Computed effects of substitutions in a nanobody against a ketosteroid isomerase-related protein

The target is a ketosteroid isomerase-related protein from Actinomycetes.

Target sequence: MTTESSKTLALDFLQHHLASDQWILDNVHDDFEMSYEHDPGTFPRAGMPPLSKANLRSFGETARAIWGTGEGAVRQTPYGLVIAEGDHVAVQVFVTGTTPGGKQLNNRTAFFFEIKDGQVHRVRLHEDTAYIMKNWGDEVEDLDDNRVE

Starting nanobody, numbered sequentially along the chain rather than by an antibody scheme: DVQLVESGGGLVQPGGSLRLSCAASGRTSSIIAMGWFRQAPGKAREFVVAILRGVSITDAVSLEGRFTISRDNAKNTVYLQINSLRPEDTAVYYCASLVKLLGLMVNFPQSMDYWGQGTLVTVSS

Predicted starting complex, target first:
């Protein structure tokens, strides 16, 4: 796979994996793992096992249930460099979204991709954990809807 | 803090049904989602089903519509209805709750903040 094709696939992942289970089935390697590169000593849930391909689908379903699919939906927008070496891609990404209660996420992140057999094989995510803990670390619930749709 | 107490486990025959309960107490207004997990002897804990904003979220591979979650908001209680029980459903069933929405990190096996002590379901032939 060319370096340009690897960049394209990484950017497509950012656009589609939260919105489309079919895209995941077609473009994510069966052997997929995604990990969050957080310090287990300071960030809750750090050190958890990587997400599998099946977990990635459940993650997308959950994100759509929390954030919706409309104006407030989670979006992953490249903003800085997109660099690649062979089948490895690194991308600076804004992760944005607004809950139904108006709670906003605007996190600066870095995504590291490995491509294998023309599919997304590994993703490693670095987040601004200070931002998350400051804005989301309390236990105040933003969701108050307990009805079935 | 949130405390979760499961009940309703027991010995059942194959083909039977069972309803598990999970009562939440403490800071229950902070609960975003509640769900059920199970751990069979010698196996890893696995996700069964969760409820978030009234929407059921499940692992499509495992459950063939035999597991249904429901919530009684007045009692801060969720239920797991298990139908057509099979010997492979034998496990300790755990209730768990999500109270923190930490950015985009919402994977129910890895995201749950509080766990109950579990209730044993045994399906014997």
């Amino acid at each position: 796979m060319t370096t340009e094709s690897s960049k394209t696939l990484a950017l497509d992942f950012l656009q589609h994996h939260l919105a489309s289970d079919q895209w995941i089935l077609d473009n994510v390697h069966d052997d997929f793992e995604m990990s969050y590169e957080h310090d287990p000593g300071t960030f809750p849930r750090a050190g958890m096992p990587p997400l599998s391909k099946a977990n990635l689908r459940s993650f997308g379903e959950t994100a759509r249930a929390i954030w919706g699919t409309g104006e407030g939906a989670v979006r992953q927008t490249p903003y800085g460099l997109v660099i690649a070496e062979g089948d490895h891609v690194a991308v600076q990404v804004f992760v944005t979204g607004t809950t139904p209660g108006g709670k906003q996420l605007n996190n600066r992140t870095a995504f590291f991709f490995e491509i294998k057999d023309g599919q997304v094989h590994r993703v490693r995510l670095h987040e601004d954990t200070a931002y998350i803990m400051k804005n989301w670390g309390d236990e105040v619930e933003d969701l108050d809807d307990n009805r079935v749709e | 803090d949130v405390q979760l107490v499961e009940s309703g486990g027991g010995l059942v025959q194959p083909g039977g049904s069972l309803r598990l309960s999970c009562a939440a107490s403490g800071r229950t207004s902070s609960i975003i989602a509640m769900g059920w997990f199970r751990q069979a002897p010698g196996k890893a804990r696995e996700f069964v089903v969760a409820i978030l904003r009234g929407v059921s979220i499940t692992d499509a591979v495992s459950l063939e519509g035999r597991f249904t979650i429901s919530r009684d908001n007045a009692k801060n209680t969720v239920y797991l209805q298990i139908n057509s029980l099979r010997p492979e459903d034998t496990a300790v069933y755990y209730c768990a709750s999500l109270v923190k929405l930490l950015g985009l990190m919402v994977n129910f096996p890895q995201s749950m903040d509080y766990w109950g002590q579990g209730t044993l379901v045994t399906v014997s032939s």

All structures and binding outcomes described here were computed from predicted interfaces; none has been measured.

1. The first design carried V99T, at the start of the binder's CDR3. In the starting nanobody, which served as the first reference, V99 had no lasting contact with the target. The modelled interface improved, and V99T was carried forward in the new reference. T99 came only marginally close to the target's V140, while the whole binder shifted: V55 now rested on the target's A65, L104 on T62 and M105 on M48, and V106 and F108 gave up their contacts with the helix residue T62. The new side chain touched so little that its own contacts do not explain the gain.

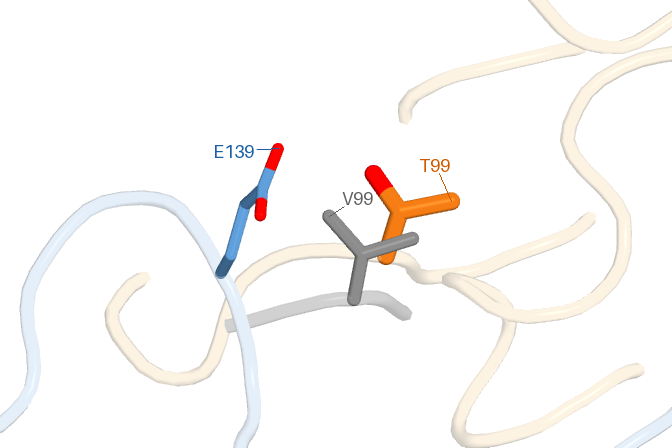
Close-up of V99T, with the old side chain in gray, the new one in orange and the target's E139 in blue. The close-ups each come from a single predicted structure, whose polar contacts are dashed; only those that persist from model to model count as bonds in the text.

2. K100R exchanged one positively charged CDR3 residue for another. K100 had lain loosely near G137, D138 and V140 in a loop of the target. This design ranked lower than the reference, which was kept. R100 stayed near G137 only. Elsewhere, the binder's R53 gained a hydrogen bond to the backbone of A65, and N107 lost its contact with S58. Since the charge was unchanged, the likeliest problem is that the larger arginine found no acidic partner in this pose.

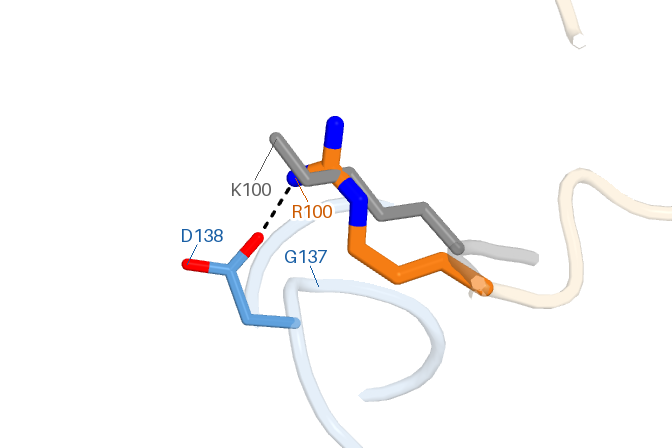
Close-up of K100R, with the target's G137 and D138.

3. L52R/L102N/F108M altered CDR2 once and CDR3 twice. L52 had been buried against A65 and I66 on a target helix, L102 against P44 and G137, and F108 against M48, P49, L51 and N55. The design ranked far lower, and the reference stood. The model could not settle on a reliable arrangement, so no new contacts can be read. A plausible contributor is the placing of charged R52 and polar N102 where nonpolar side chains had been, but the three effects cannot be separated.

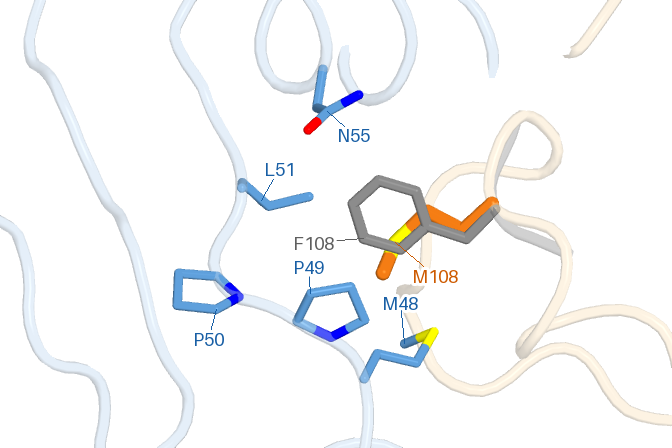
Close-up of F108M, with the variant laid onto the earlier design's pose and the target's M48, P49, P50, L51 and N55 shown.

4. N107S shortened a polar residue in CDR3 whose predecessor had rested on the target's S58. The design ranked level with the reference, which was left unchanged. In a shifted pose, S107 met L51 and F59. L104 gained contact with V95 and a hydrogen bond from its backbone to W67, but lost T62, while V55 and M105 lost their contacts with A65 and M48. One small polar side chain had replaced another, and the gains and losses around it appear to have roughly cancelled.

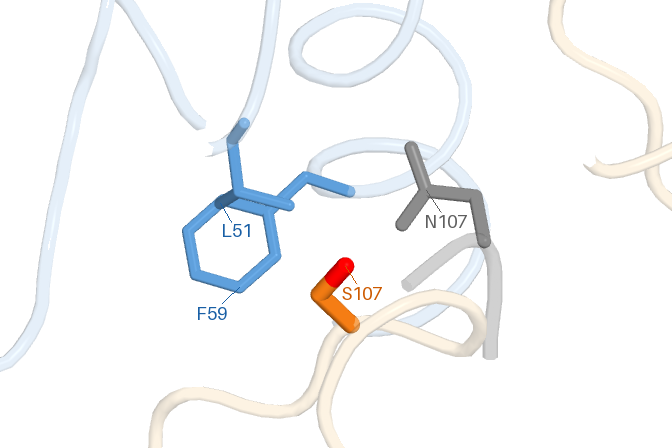
Close-up of N107S, with the old binder laid onto the new pose and the target's L51 and F59 shown.

5. L52I returned to the CDR2 position that faces A65 and I66, where L52 still lay against both. This design was expected to be a stronger binder than the reference and replaced it, so I52 was retained. I52 kept both contacts and added T62. The pose also moved, and S30 in CDR1 now hydrogen-bonded to E139, although T58 lost its backbone hydrogen bond to E61. Isoleucine is as hydrophobic as leucine, which probably suits this nonpolar patch of helix.

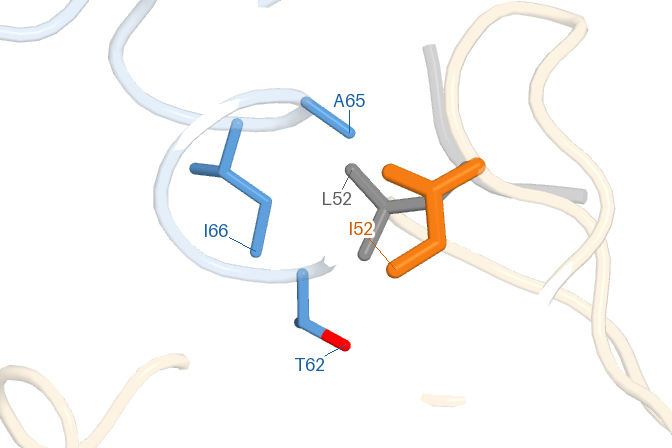
Close-up of L52I, with the target's T62, A65 and I66.

6. L102Y put an aromatic ring with a hydroxyl group near the middle of CDR3. L102 had rested on F43, R45 and I132, and its backbone had paired with that of W136. The modelled interface deteriorated, leaving the reference in place. Y102 contacted P44, I132 and G137, but the backbone pairing with W136 was gone, as were the R27 salt bridge and the S30 hydrogen bond to E139. The bulkier tyrosine probably could not be accommodated here without disturbing its surroundings.

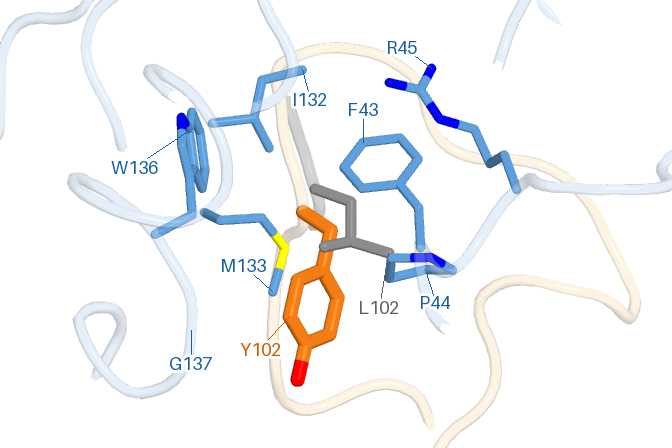
Close-up of L102Y, with the target's F43, P44, R45, I132, M133, W136 and G137.

7. R53D/L102F/G103D changed one CDR2 and two neighbouring CDR3 residues. R53 had formed a salt bridge with D144 and a hydrogen bond to the backbone of A65. L102 had the contacts just described, and G103 sat loosely among W67, L105, I132 and W136. The design ranked far below the reference, which remained. No dependable pose emerged from which to read contacts. Replacing R53 with an acid would set like charges against each other at D144, a likely but unisolated part of the loss.

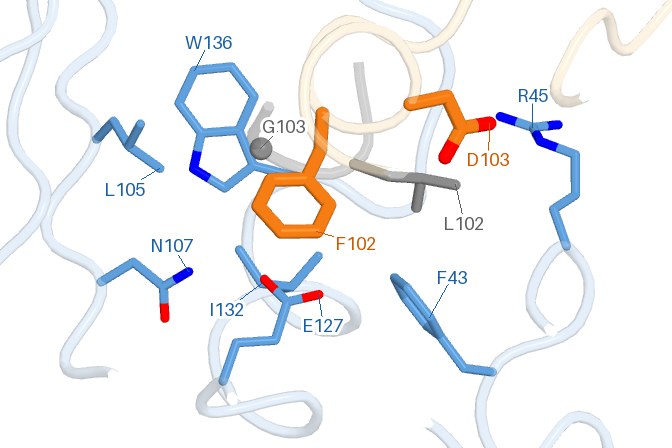
Close-up of L102F and G103D, with the variant laid onto the earlier design's pose and the target's F43, R45, L105, N107, E127, I132 and W136 shown.

8. D59Q/M105H/Q110V touched the end of CDR2 and two CDR3 positions. D59 had hydrogen-bonded to N55 and S58; M105 had lain among Y36, H38, F43 and E127; Q110 had rested on M48 and P49. The combination was expected to be a weaker binder, and the reference did not change. Q59 merely neared E61. H105 hydrogen-bonded to Q76, with its backbone bonding to R45, and V110 reached R45 and M48. Contacts from R27 and S30 to E139 disappeared. Losing the hydrogen bonds of D59 may have contributed, but the design does not separate the three substitutions.

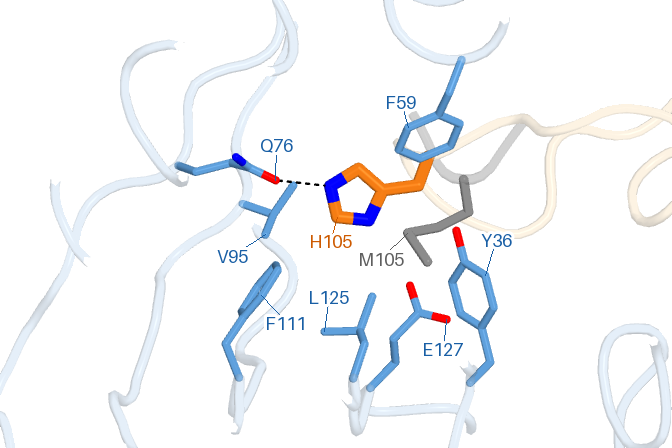
Close-up of M105H, with the old binder laid onto the new pose and the target's Y36, F59, Q76, V95, F111, L125 and E127 shown.

9. L102Y/G103P/N107W combined the tyrosine of design 6 with two further CDR3 substitutions. L102 and G103 had the contacts given above, and N107 lay against M48 and L51. This design ranked higher, and all three substitutions entered the reference. Y102 now contacted P44, I132, W136 and G137. P103 rested on L105, I132 and W136, with a backbone hydrogen bond to R45, and W107 both touched and hydrogen-bonded to T62. S30 lost its contacts with E139. Because L102Y alone had ranked lower against the same reference, the benefit seems to depend on G103P, N107W or both; which one is unresolved.

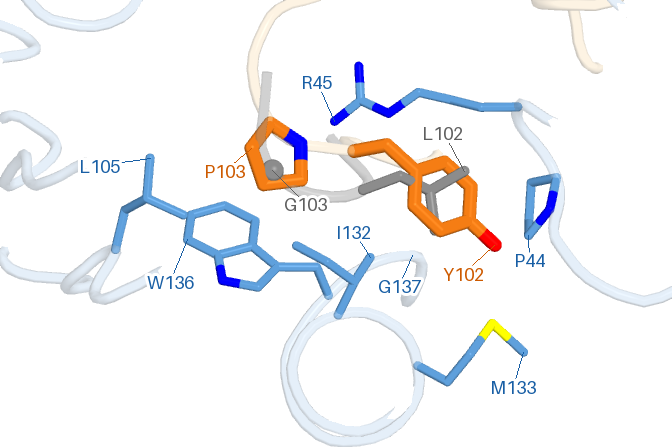
Close-up of L102Y and G103P, with the target's P44, R45, L105, I132, M133, W136 and G137.

10. D59H was tested singly at the end of CDR2, where D59 touched A54 and N55 and hydrogen-bonded to N55 and S58. The modelled interface deteriorated severely, and the reference was kept. H59 came only loosely near S58 and E61. Also missing were the R27 salt bridge with E139, the R53 hydrogen bond to the A65 backbone and the backbone pairing of T99 with V140. The larger histidine ring may simply fit poorly at this site.

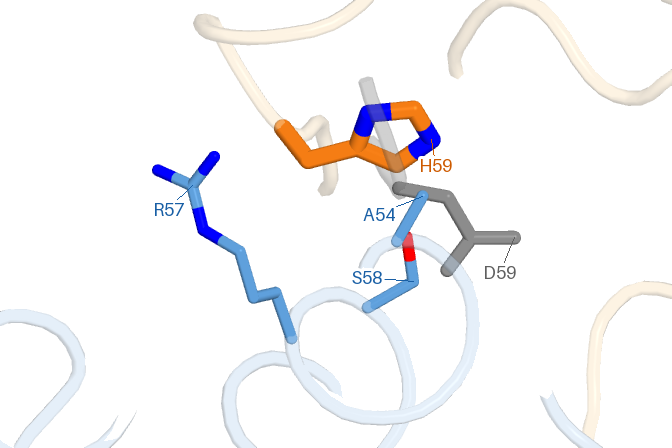
Close-up of D59H, with the old binder laid onto the new pose and the target's A54, R57 and S58 shown.

11. R53N removed a positive charge from CDR2. R53 had bridged to D144 and hydrogen-bonded to the backbone of A65. The design ranked lower, so R53 stayed in the reference. N53 preserved the hydrogen bond to A65, but being neutral it could not form the salt bridge, a probable reason for the loss. The R27 salt bridge with E139 and the T99 pairing with V140 were lost as well.

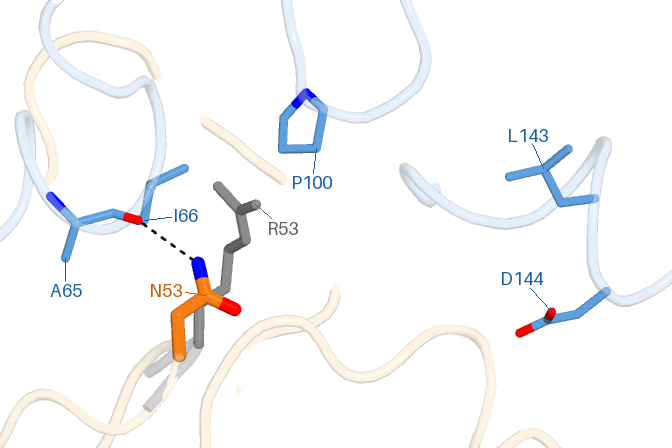
Close-up of R53N, with the target's A65, I66, P100, L143 and D144.

12. Y102P/L104F/S111P altered three points along CDR3. Y102 had contacted P44, I132, W136 and G137; L104 had lain against F59 and V74, with a backbone hydrogen bond to R45; S111 had only skirted M48. The design was expected to be a far weaker binder, and the reference held. Once more the prediction gave no trustworthy pose. Proline cannot supply the aromatic surface of Y102, which may have mattered, though the shares of the three substitutions are unknown.

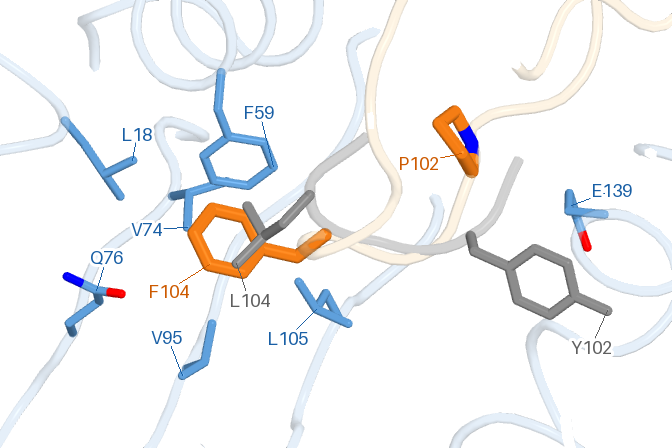
Close-up of L104F and Y102P, with the target's L18, F59, V74, Q76, V95, L105 and E139.

13. W107L replaced the CDR3 tryptophan that contacted and hydrogen-bonded to T62. The design ranked far lower, and W107 was retained in the reference. L107 still touched T62, but its side chain cannot form a hydrogen bond. L104 and Q110 gained contacts with the target, yet R27, I32 and T99 lost theirs with E139 and V140. The smaller, wholly nonpolar leucine was probably a poor substitute for tryptophan.

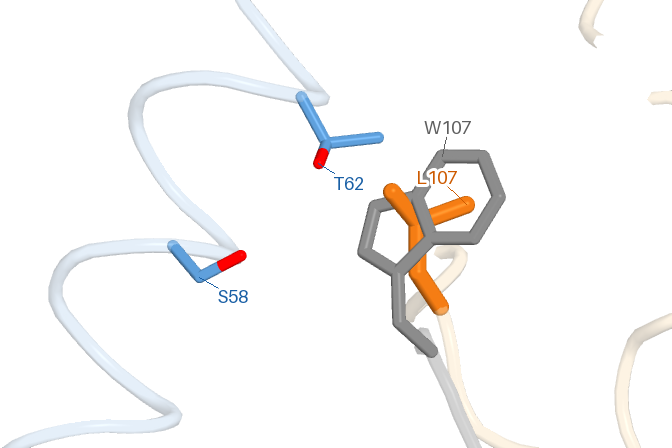
Close-up of W107L, with the target's S58 and T62.

14. S30H enlarged a CDR1 residue that had lain loosely near E139 and V140. The outcome was essentially unchanged, and the reference kept S30. H30 contacted E139 and E141 and hydrogen-bonded to E141, while L101 gained contact with L143. The contacts do not show why these additions brought no predicted benefit.

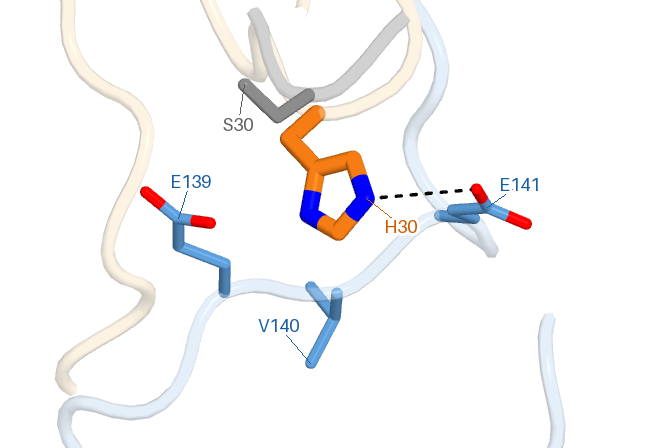
Close-up of S30H, with the target's E139, V140 and E141.

15. T58L/T99E/Y114R spanned CDR2 and both ends of CDR3. T58 had been close to S58 and E61; T99 had rested on E139 while its backbone paired with V140; Y114 had approached E139. The modelled interface deteriorated, and none of the three was adopted. E99 kept the backbone pairing but brought a second negative charge near E139, a likely penalty. R114 made no lasting contact, L58 formed a backbone hydrogen bond to S58, and D59 lost its hydrogen bonds. The individual effects remain unseparated.

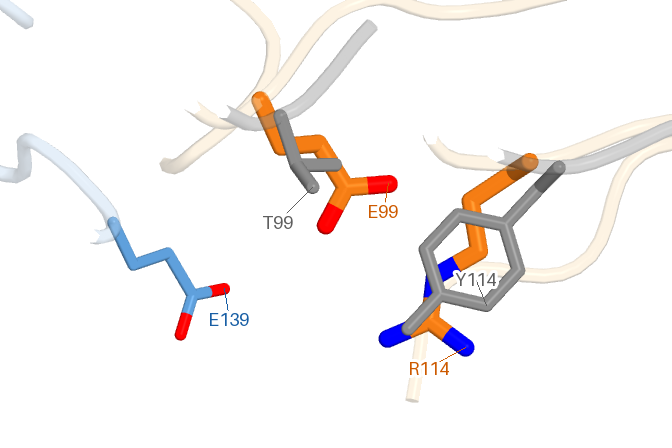
Close-up of T99E and Y114R, with the target's E139.

16. I32F/D59A/K100R changed one residue in each CDR. I32 had lain against V140, D59 had its contacts with A54, N55 and S58, and K100 had rested on G137, D138 and E139. The design ranked higher than the reference, and all three substitutions were adopted. F32 kept V140, while A59 merely neared R57. R100 formed a salt bridge with E139 and a hydrogen bond to the backbone of G137. T58 gained hydrogen bonds to R57 and, through its backbone, to E61. The new charge pairing of R100 probably helped, but no single substitution can be credited.

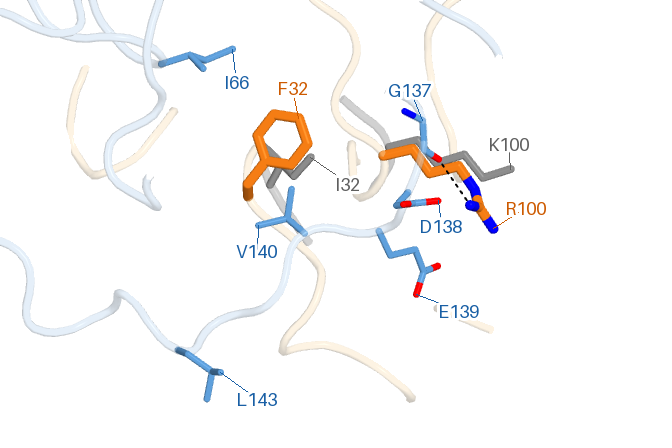
Close-up of K100R and I32F, with the target's I66, G137, D138, E139, V140 and L143.

Design 16 was the best overall and ranked far above the starting nanobody. It combines I32F, L52I, D59A, V99T, K100R, L102Y, G103P and N107W.

Final nanobody: DVQLVESGGGLVQPGGSLRLSCAASGRTSSIFAMGWFRQAPGKAREFVVAIIRGVSITAAVSLEGRFTISRDNAKNTVYLQINSLRPEDTAVYYCASLTRLYPLMVWFPQSMDYWGQGTLVTVSS

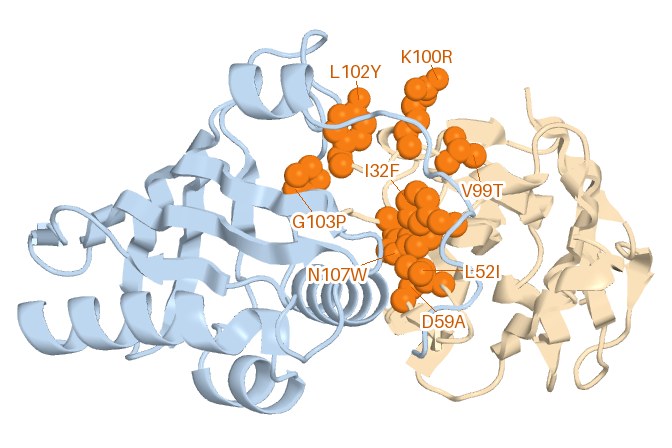
The whole final complex, with the target in pale blue, the binder in pale orange and the side chains that differ from the start as orange spheres.

What this target wants from a binder, as far as the predictions show, is a largely nonpolar CDR3 supported by CDR2 and a few well-placed charges. At position 52, a branched hydrophobic residue is favored against A65 and I66; arginine appeared only in a failed combination. At 102 and 103, tyrosine and proline are favored near I132 and W136, but tyrosine was unfavorable without the accompanying substitutions. At 107, tryptophan is favored beside T62, and leucine is a poor replacement. F108, beside M48, P49 and L51, is best left alone, although its methionine variant was never tested singly.

Near the acidic stretch around E139, the predictions favor positive or neutral side chains: R27 and R100 can pair with E139, and T99 sits beside it, whereas a glutamate at 99 belonged to a weaker combination. Arginine at 100 is not favored everywhere, since it ranked lower in the earlier pose. R53 also appears worth keeping, although its salt bridge with D144 is absent from the final pose. At 59, histidine should be avoided; alanine was accepted within a successful combination, so the hydrogen bonds of D59 do not seem indispensable.